The target is a type II toxin-antitoxin system HicB family antitoxin from a Chloroflexota bacterium.

Target sequence: MIARTHLSPSEQLVLEELQAHPETRYQRSCPELNDLAREHGYTLQGLANALRPLVNKRYISEERVGRNIDFFYSPDGAGLTQPGQKRRFTVGFSSGEDGYIVASVPALPGCHSQGRTIEEARFNIREAMQGYLASLKFLGEPIPAEETVEQVEVSV

Starting minibinder sequence: SRSKEEMLRLVEEFMRRVRGSSLGMQFGLPLRRMVEIAEARNMSEEEFLDMAERAMEIFRDLGMSERIYETAEEIVLKIARKVGERQ

The predicted pose of the binder on its target:
Amino acid sequence: MIARTHLSPSEQLVLEELQAHPETRYQRSCPELNDLAREHGYTLQGLANALRPLVNKRYISEERVGRNIDFFYSPDGAGLTQPGQKRRFTVGFSSGEDGYIVASVPALPGCHSQGRTIEEARFNIREAMQGYLASLKFLGEPIPAEETVEQVEVSV
Amino acid sequence: SRSKEEMLRLVEEFMRRVRGSSLGMQFGLPLRRMVEIAEARNMSEEEFLDMAERAMEIFRDLGMSERIYETAEEIVLKIARKVGERQ
């Protein structure tokens, strides 16, 4: 199941604007954002305040340029990568029912697969991951960051 | 809503029919989300079909089998009719 991040009306509006013009660099006080604000009944500051939350939620990217910060839509920075780029995700394998091996991807909630051998499960989870990530790109959702995995020992 | 519930039942029907296909099962994710988007944006039948066809083509390019693609198409058309009934 894909984790769904909720966006406020202003965040959705700004995201749609940046997605429609991926080659355009926006600043908190650029003419394009000011025009969008007037058109939709926002103050410039009200729309500009949506930029940081969108970066934090990984829907858009930022780049420092001198004393300014450029904001822009880049699926490569927060979404699916270009052909030829790769992302690494940890896959967990465990024994399932009737001798099947279950594979799951902690960073991709709901991305599961299985096989009768570890090789089959590995192949199937790779295919499932490709479908999962393609879904995120199609939906305009950010690819989750790869998380640190560690084992923690506790007394029971 | 009753209309959303009917569309989500169609998503569940799709999931049952594609059990055993890795890409088929994964298509259930965008399918469910498209139902939510259609509801939230009050989409027309045509808008929903355009969106769904793009999703299906992406999965076909990933290697979704013809059988699973045809199943997805059948379900998408049924959902699209439900979307259009809200017009």

All structures and binding effects here are predictions from computer-built interfaces, not measurements.

## Step 1: L29P + L62A

Problem: The starting binder is the first baseline. How does it respond to L29P + L62A, in its helices 2 and 3?

Solution: It is predicted to bind much worse. Binder L29 packs against target I2 and Y132, whereas proline holds no steady contact and may distort the helix. Position 62 only grazes the target with either side chain. New contacts from binder Q26 and I58 do not compensate, and the baseline stays.

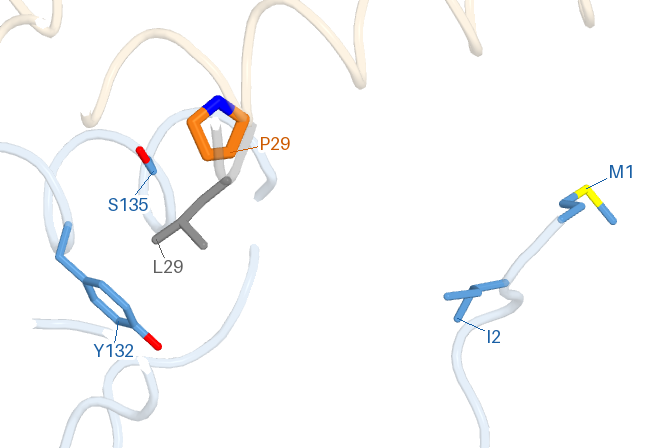
L29P near target M1, I2, Y132 and S135, with the old side chain gray, the new one orange and target residues blue. These views use one predicted model apiece and draw its polar contacts as dashes; a bond that most other predictions lack is treated as absent in the text.

## Step 2: Q26D + L29W

Problem: What does Q26D + L29W do in helix 2?

Solution: The pair is expected to hurt badly, and no reliable pose emerges. In the baseline, Q26 rests on target A128 and G131. Aspartate would bring a charge to this largely nonpolar spot, while tryptophan may be too bulky for L29's place beside target I2. Neither is kept.

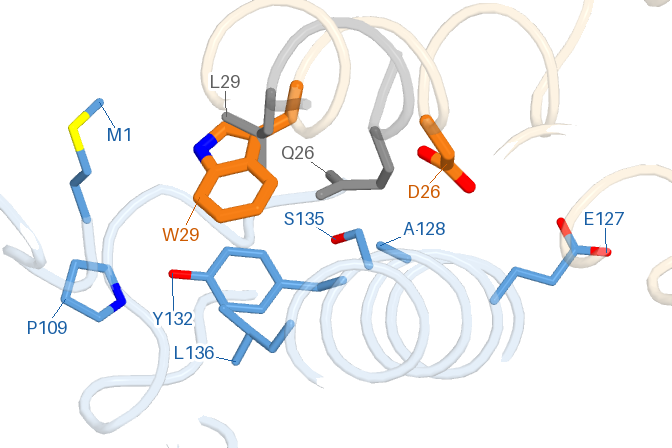
Q26D + L29W with target residues including M1, E127, A128, Y132 and S135.

## Step 3: L23V + A55V

Problem: How does the binder fare with two new valines, L23V + A55V?

Solution: It is predicted to bind far worse, and its placement is uncertain. Baseline L23 lies against target E127, and A55 against target F138. Valine branches close to the backbone and suits helices less well than either residue, which may explain the loss. The baseline stands.

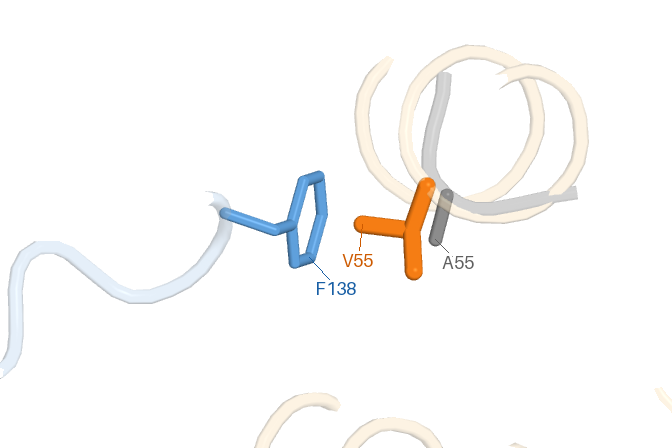
A55V beside target F138, with the variant laid onto the earlier pose.

## Step 4: S22L + L29A

Problem: What follows from S22L + L29A in helix 2?

Solution: These mutations are expected to hurt greatly, and the model cannot place the binder with confidence. Binder S22 hydrogen-bonds to the backbone of target N124, which a leucine side chain cannot do. Alanine at 29 is probably too short to reach target I2 and Y132. Both are dropped.

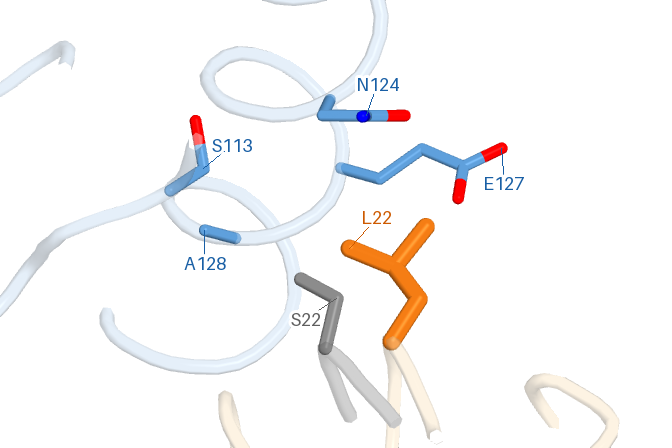
S22L with target S113, N124, E127 and A128.

## Step 5: L23V + Q26M

Problem: What is the effect of L23V + Q26M, about a turn apart in helix 2?

Solution: The variant is predicted to bind much worse and is set aside. V23 still touches target E127, and M26 adds target C111 and Y132 to glutamine's partners, A128 and G131. The contacts do not explain the loss: touching more of the target need not mean fitting it better.

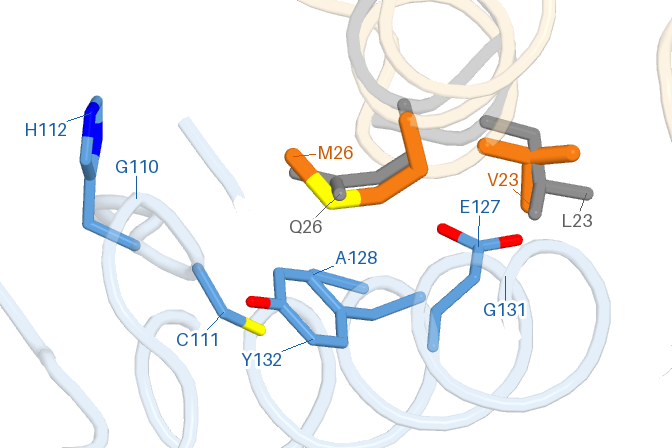
L23V + Q26M with target residues including C111, E127, A128, G131 and Y132.

## Step 6: M51L + I58M

Problem: How does M51L + I58M in helix 3 compare with the baseline?

Solution: The pair is expected to hurt. L51 packs on target F138, which M51 only brushes, and M58 keeps isoleucine's contact with that ring while reaching target A134. Methionine's flexibility may carry a cost, but the contacts show no clear cause. The baseline is retained.

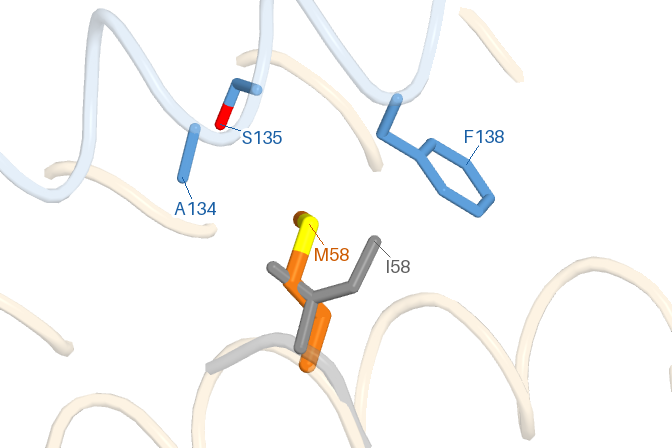
I58M with target A134, S135 and F138.

## Step 7: S22G + R33L

Problem: What happens with S22G + R33L in helix 2?

Solution: The binder is predicted to bind far worse, with no dependable pose. Glycine lacks the hydroxyl that S22 offers target N124. Baseline R33 packs on target L139 but lies near the like charge of target R4. Any relief from removing that repulsion does not rescue the pair, which is discarded.

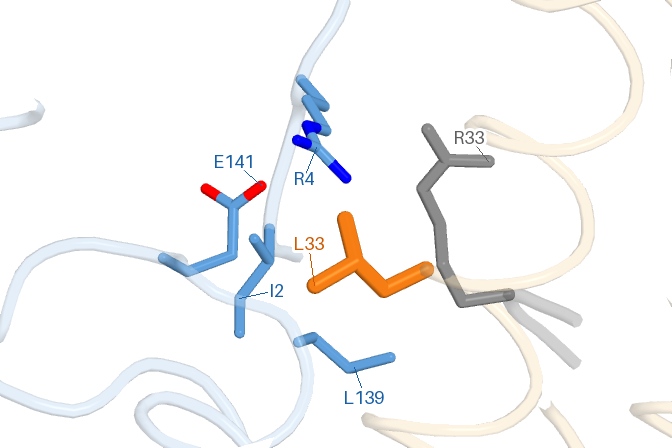
R33L with target I2, R4, L139 and E141.

## Step 8: F59S + L62F

Problem: What comes of moving a phenylalanine along helix 3 with F59S + L62F?

Solution: The move is expected to hurt severely, and the pose is unresolved. Binder F59 covers target G131, where the absence of a side chain lets a ring lie close. Serine probably cannot fill that space, and a ring at the marginal position 62 seems no substitute. The baseline holds.

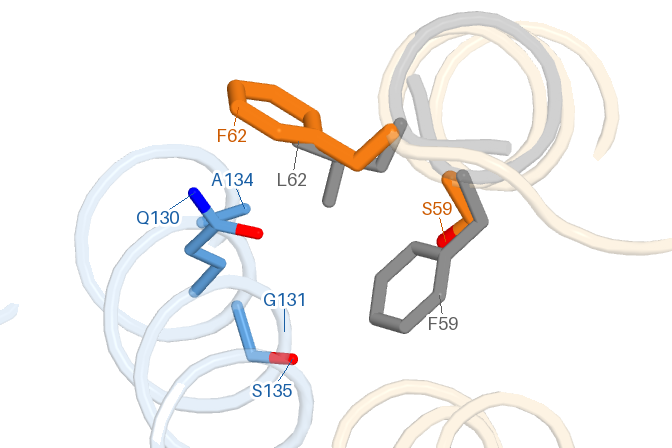
F59S + L62F with target Q130, G131, A134 and S135, the variant laid onto the earlier pose.

## Step 9: M15F + I58M

Problem: How does M15F + I58M, in helices 1 and 3, affect the binder?

Solution: It is predicted to bind worse, so neither mutation stays. Position 15 has no lasting target contact before or after, and M58 again adds target A134 to F138. The loss shared with step 6 casts suspicion on I58M, though it is never tested alone.

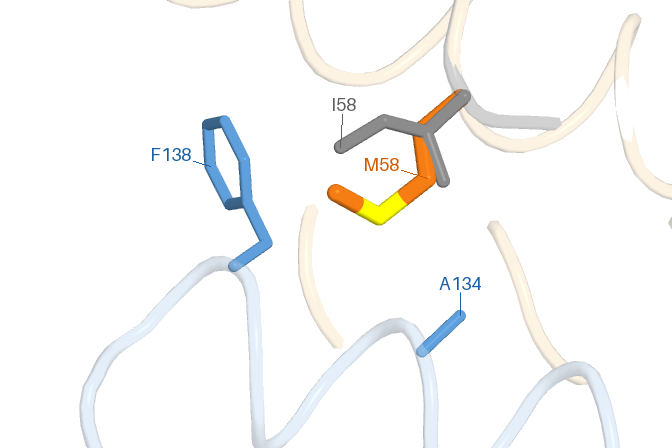
I58M with target A134 and F138.

## Step 10: P30G + A55V

Problem: What does P30G + A55V do in helices 2 and 3?

Solution: It is expected to hurt a great deal and yields no trustworthy pose. Glycine removes the ring that binder P30 sets against target S135 and may loosen the helix. Valine could crowd A55's place beside target F138, here as in step 3. The baseline is unchanged.

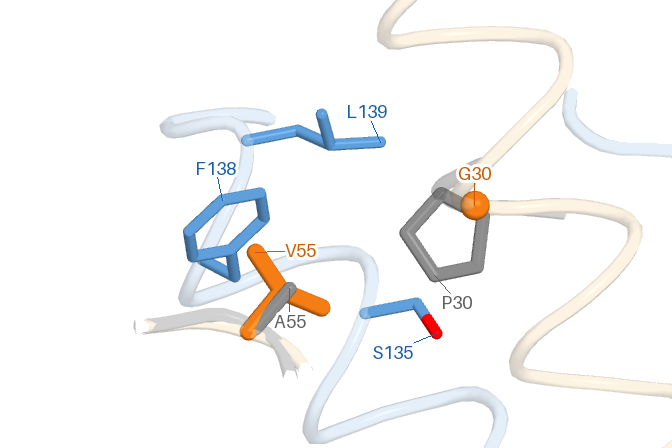
P30G + A55V with target S135, F138 and L139, the variant laid onto the earlier pose.

## Step 11: M25E + P30F

Problem: What is the effect of M25E + P30F in helix 2?

Solution: The variant is predicted to bind better and becomes the baseline. Where proline touches target S135, F30 also reaches target F138 and L139. Nearby, binder R54 gains contact with F138 as M34 loses it, and L29 leaves target Y132. Position 25 makes no steady contact either way, so broader hydrophobic cover at 30 is the likelier cause, though the mutations are not separated.

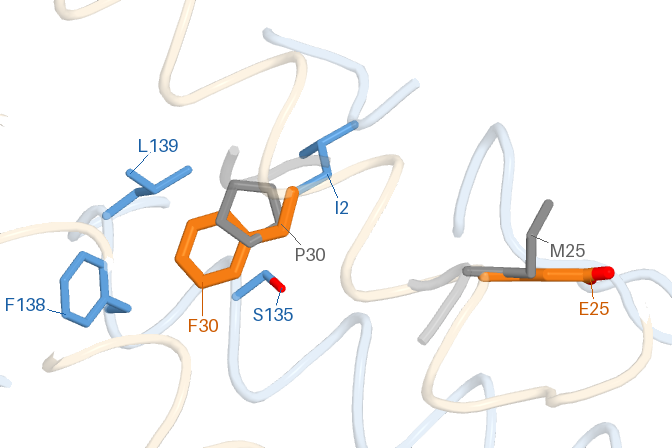
M25E + P30F with target I2, S135, F138 and L139.

## Step 12: Q26M + L62H

Problem: How does the new baseline respond to Q26M + L62H, in helices 2 and 3?

Solution: The pair is expected to hurt considerably and is not carried forward. M26 gains target C111 but loses G131, which H62 now touches along with target Q130. The pose shifts, and binder S22 trades its hydrogen bond to the target N124 backbone for one to H112. With step 5, this suggests that methionine suits position 26 poorly.

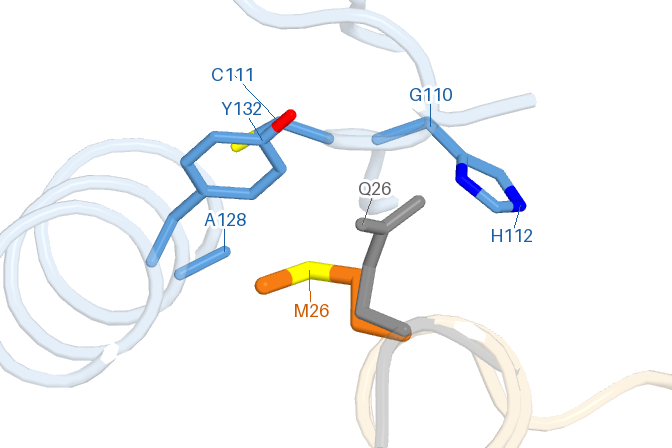
Q26M with target residues including C111, H112, A128 and Y132, the old binder laid onto the new pose.

## Step 13: F30L + M51R

Problem: What follows from F30L + M51R, in helices 2 and 3?

Solution: This design is predicted to bind better and takes over as the baseline. L30 still covers target S135, F138 and L139, so an aromatic ring appears unnecessary. R51, like methionine, packs on F138, plausibly through its long carbon chain. Binder M34 regains F138 while R54 releases it. The fit may be easier, but neither mutation can take the credit alone.

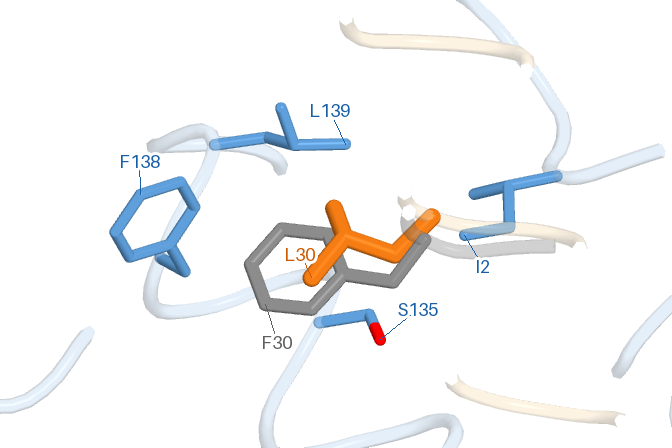
F30L with target I2, S135, F138 and L139.

## Step 14: L23I + L29G

Problem: What happens when helix 2 carries L23I + L29G?

Solution: The binder is predicted to bind much worse, and the baseline stays. I23 preserves the contact with target E127, but G29 loses leucine's hold on target I2. That missing side chain, together with glycine's tendency to weaken helices, is a plausible cause.

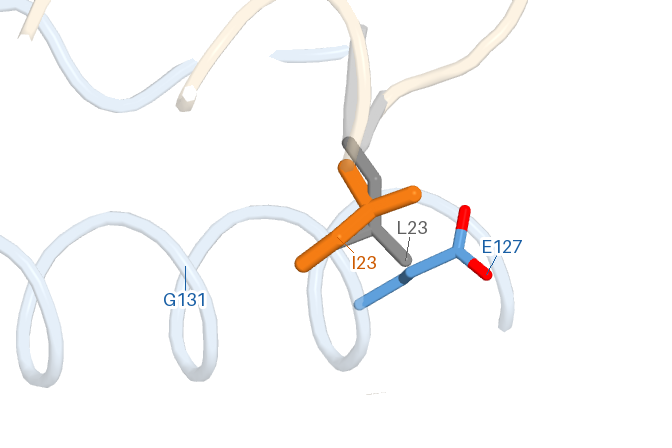
L23I with target E127 and G131.

## Step 15: S22A + R33I

Problem: How does S22A + R33I in helix 2 compare?

Solution: It is expected to hurt. In this baseline, S22 hydrogen-bonds to target S113 and the N124 backbone, while R33 forms a salt bridge with target E141 despite lying near R4. A22 has no steady contact, and I33 packs on target Y132 and S135 instead. The lost polar interactions probably outweigh that packing, and both mutations are dropped.

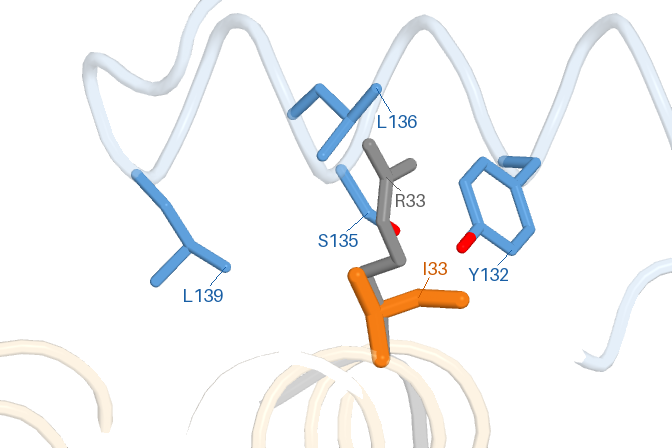
R33I with target Y132, S135, L136 and L139, the old binder laid onto the new pose.

## Step 16: L23A + R33V

Problem: What does L23A + R33V do in helix 2?

Solution: The variant is predicted to bind far worse and adopts a different pose. A23 no longer holds target E127. V33 gives up the salt bridge to target E141 and settles against Y132 and S135. Losing contacts at both ends of this stretch may let the helix move. The baseline stands.

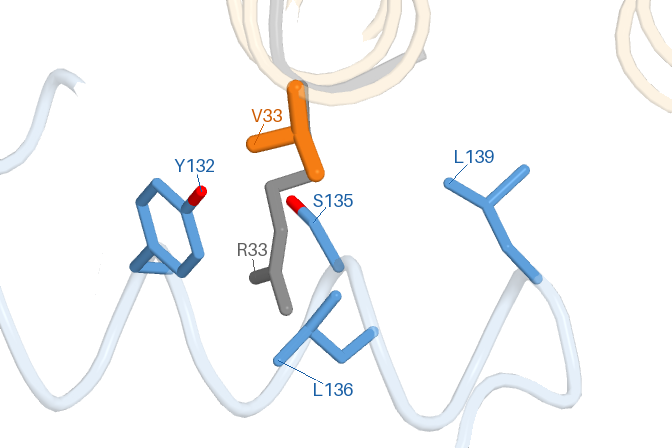
R33V with target Y132, S135, L136 and L139, the old binder laid onto the new pose.

## What the predictions favor

The best design comes from step 13 and differs from the start by M25E + P30L + M51R. It is predicted to bind far better than the start, with a confidently modelled interface.

Final sequence: SRSKEEMLRLVEEFMRRVRGSSLGEQFGLLLRRMVEIAEARNMSEEEFLDRAERAMEIFRDLGMSERIYETAEEIVLKIARKVGERQ

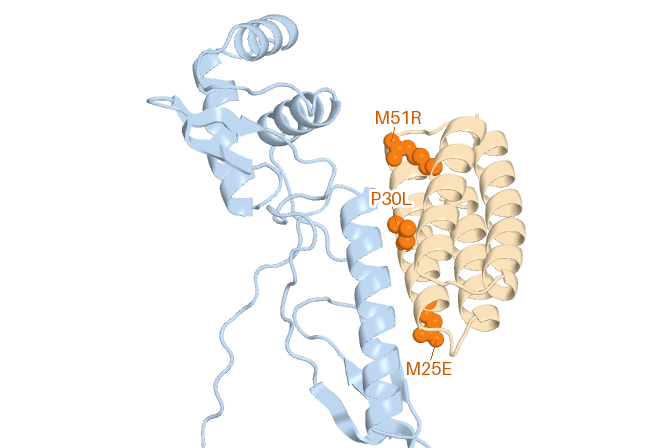
The final complex, with the target pale blue, the binder pale orange and side chains that differ from the start as orange spheres.

The predictions favor two binder helices gripping the target helix that runs through N124 to L139. At one end, binder position 30 suits a sizeable hydrophobic side chain covering target S135, F138 and L139. Binder M34, R51, A55 and I58 gather around F138, with small alanine preferred to valine at 55 and isoleucine to methionine at 58.

In the middle, the favored binder keeps Q26 against target A128, G131 and Y132, the F59 ring over G131, and L29 on target I2. At the other end, it keeps L23 on target E127 and a small hydrogen-bonding serine at 22 for S113 and N124. Arginine at 33 supplies the salt bridge to target E141.

Because mutations come in pairs, these preferences are inferences. The predictions argue against replacing the leucines at 23 and 29, removing the polar groups at 22, 26 or 33, putting glycine at the interface, and trusting a mutation merely because it adds contacts.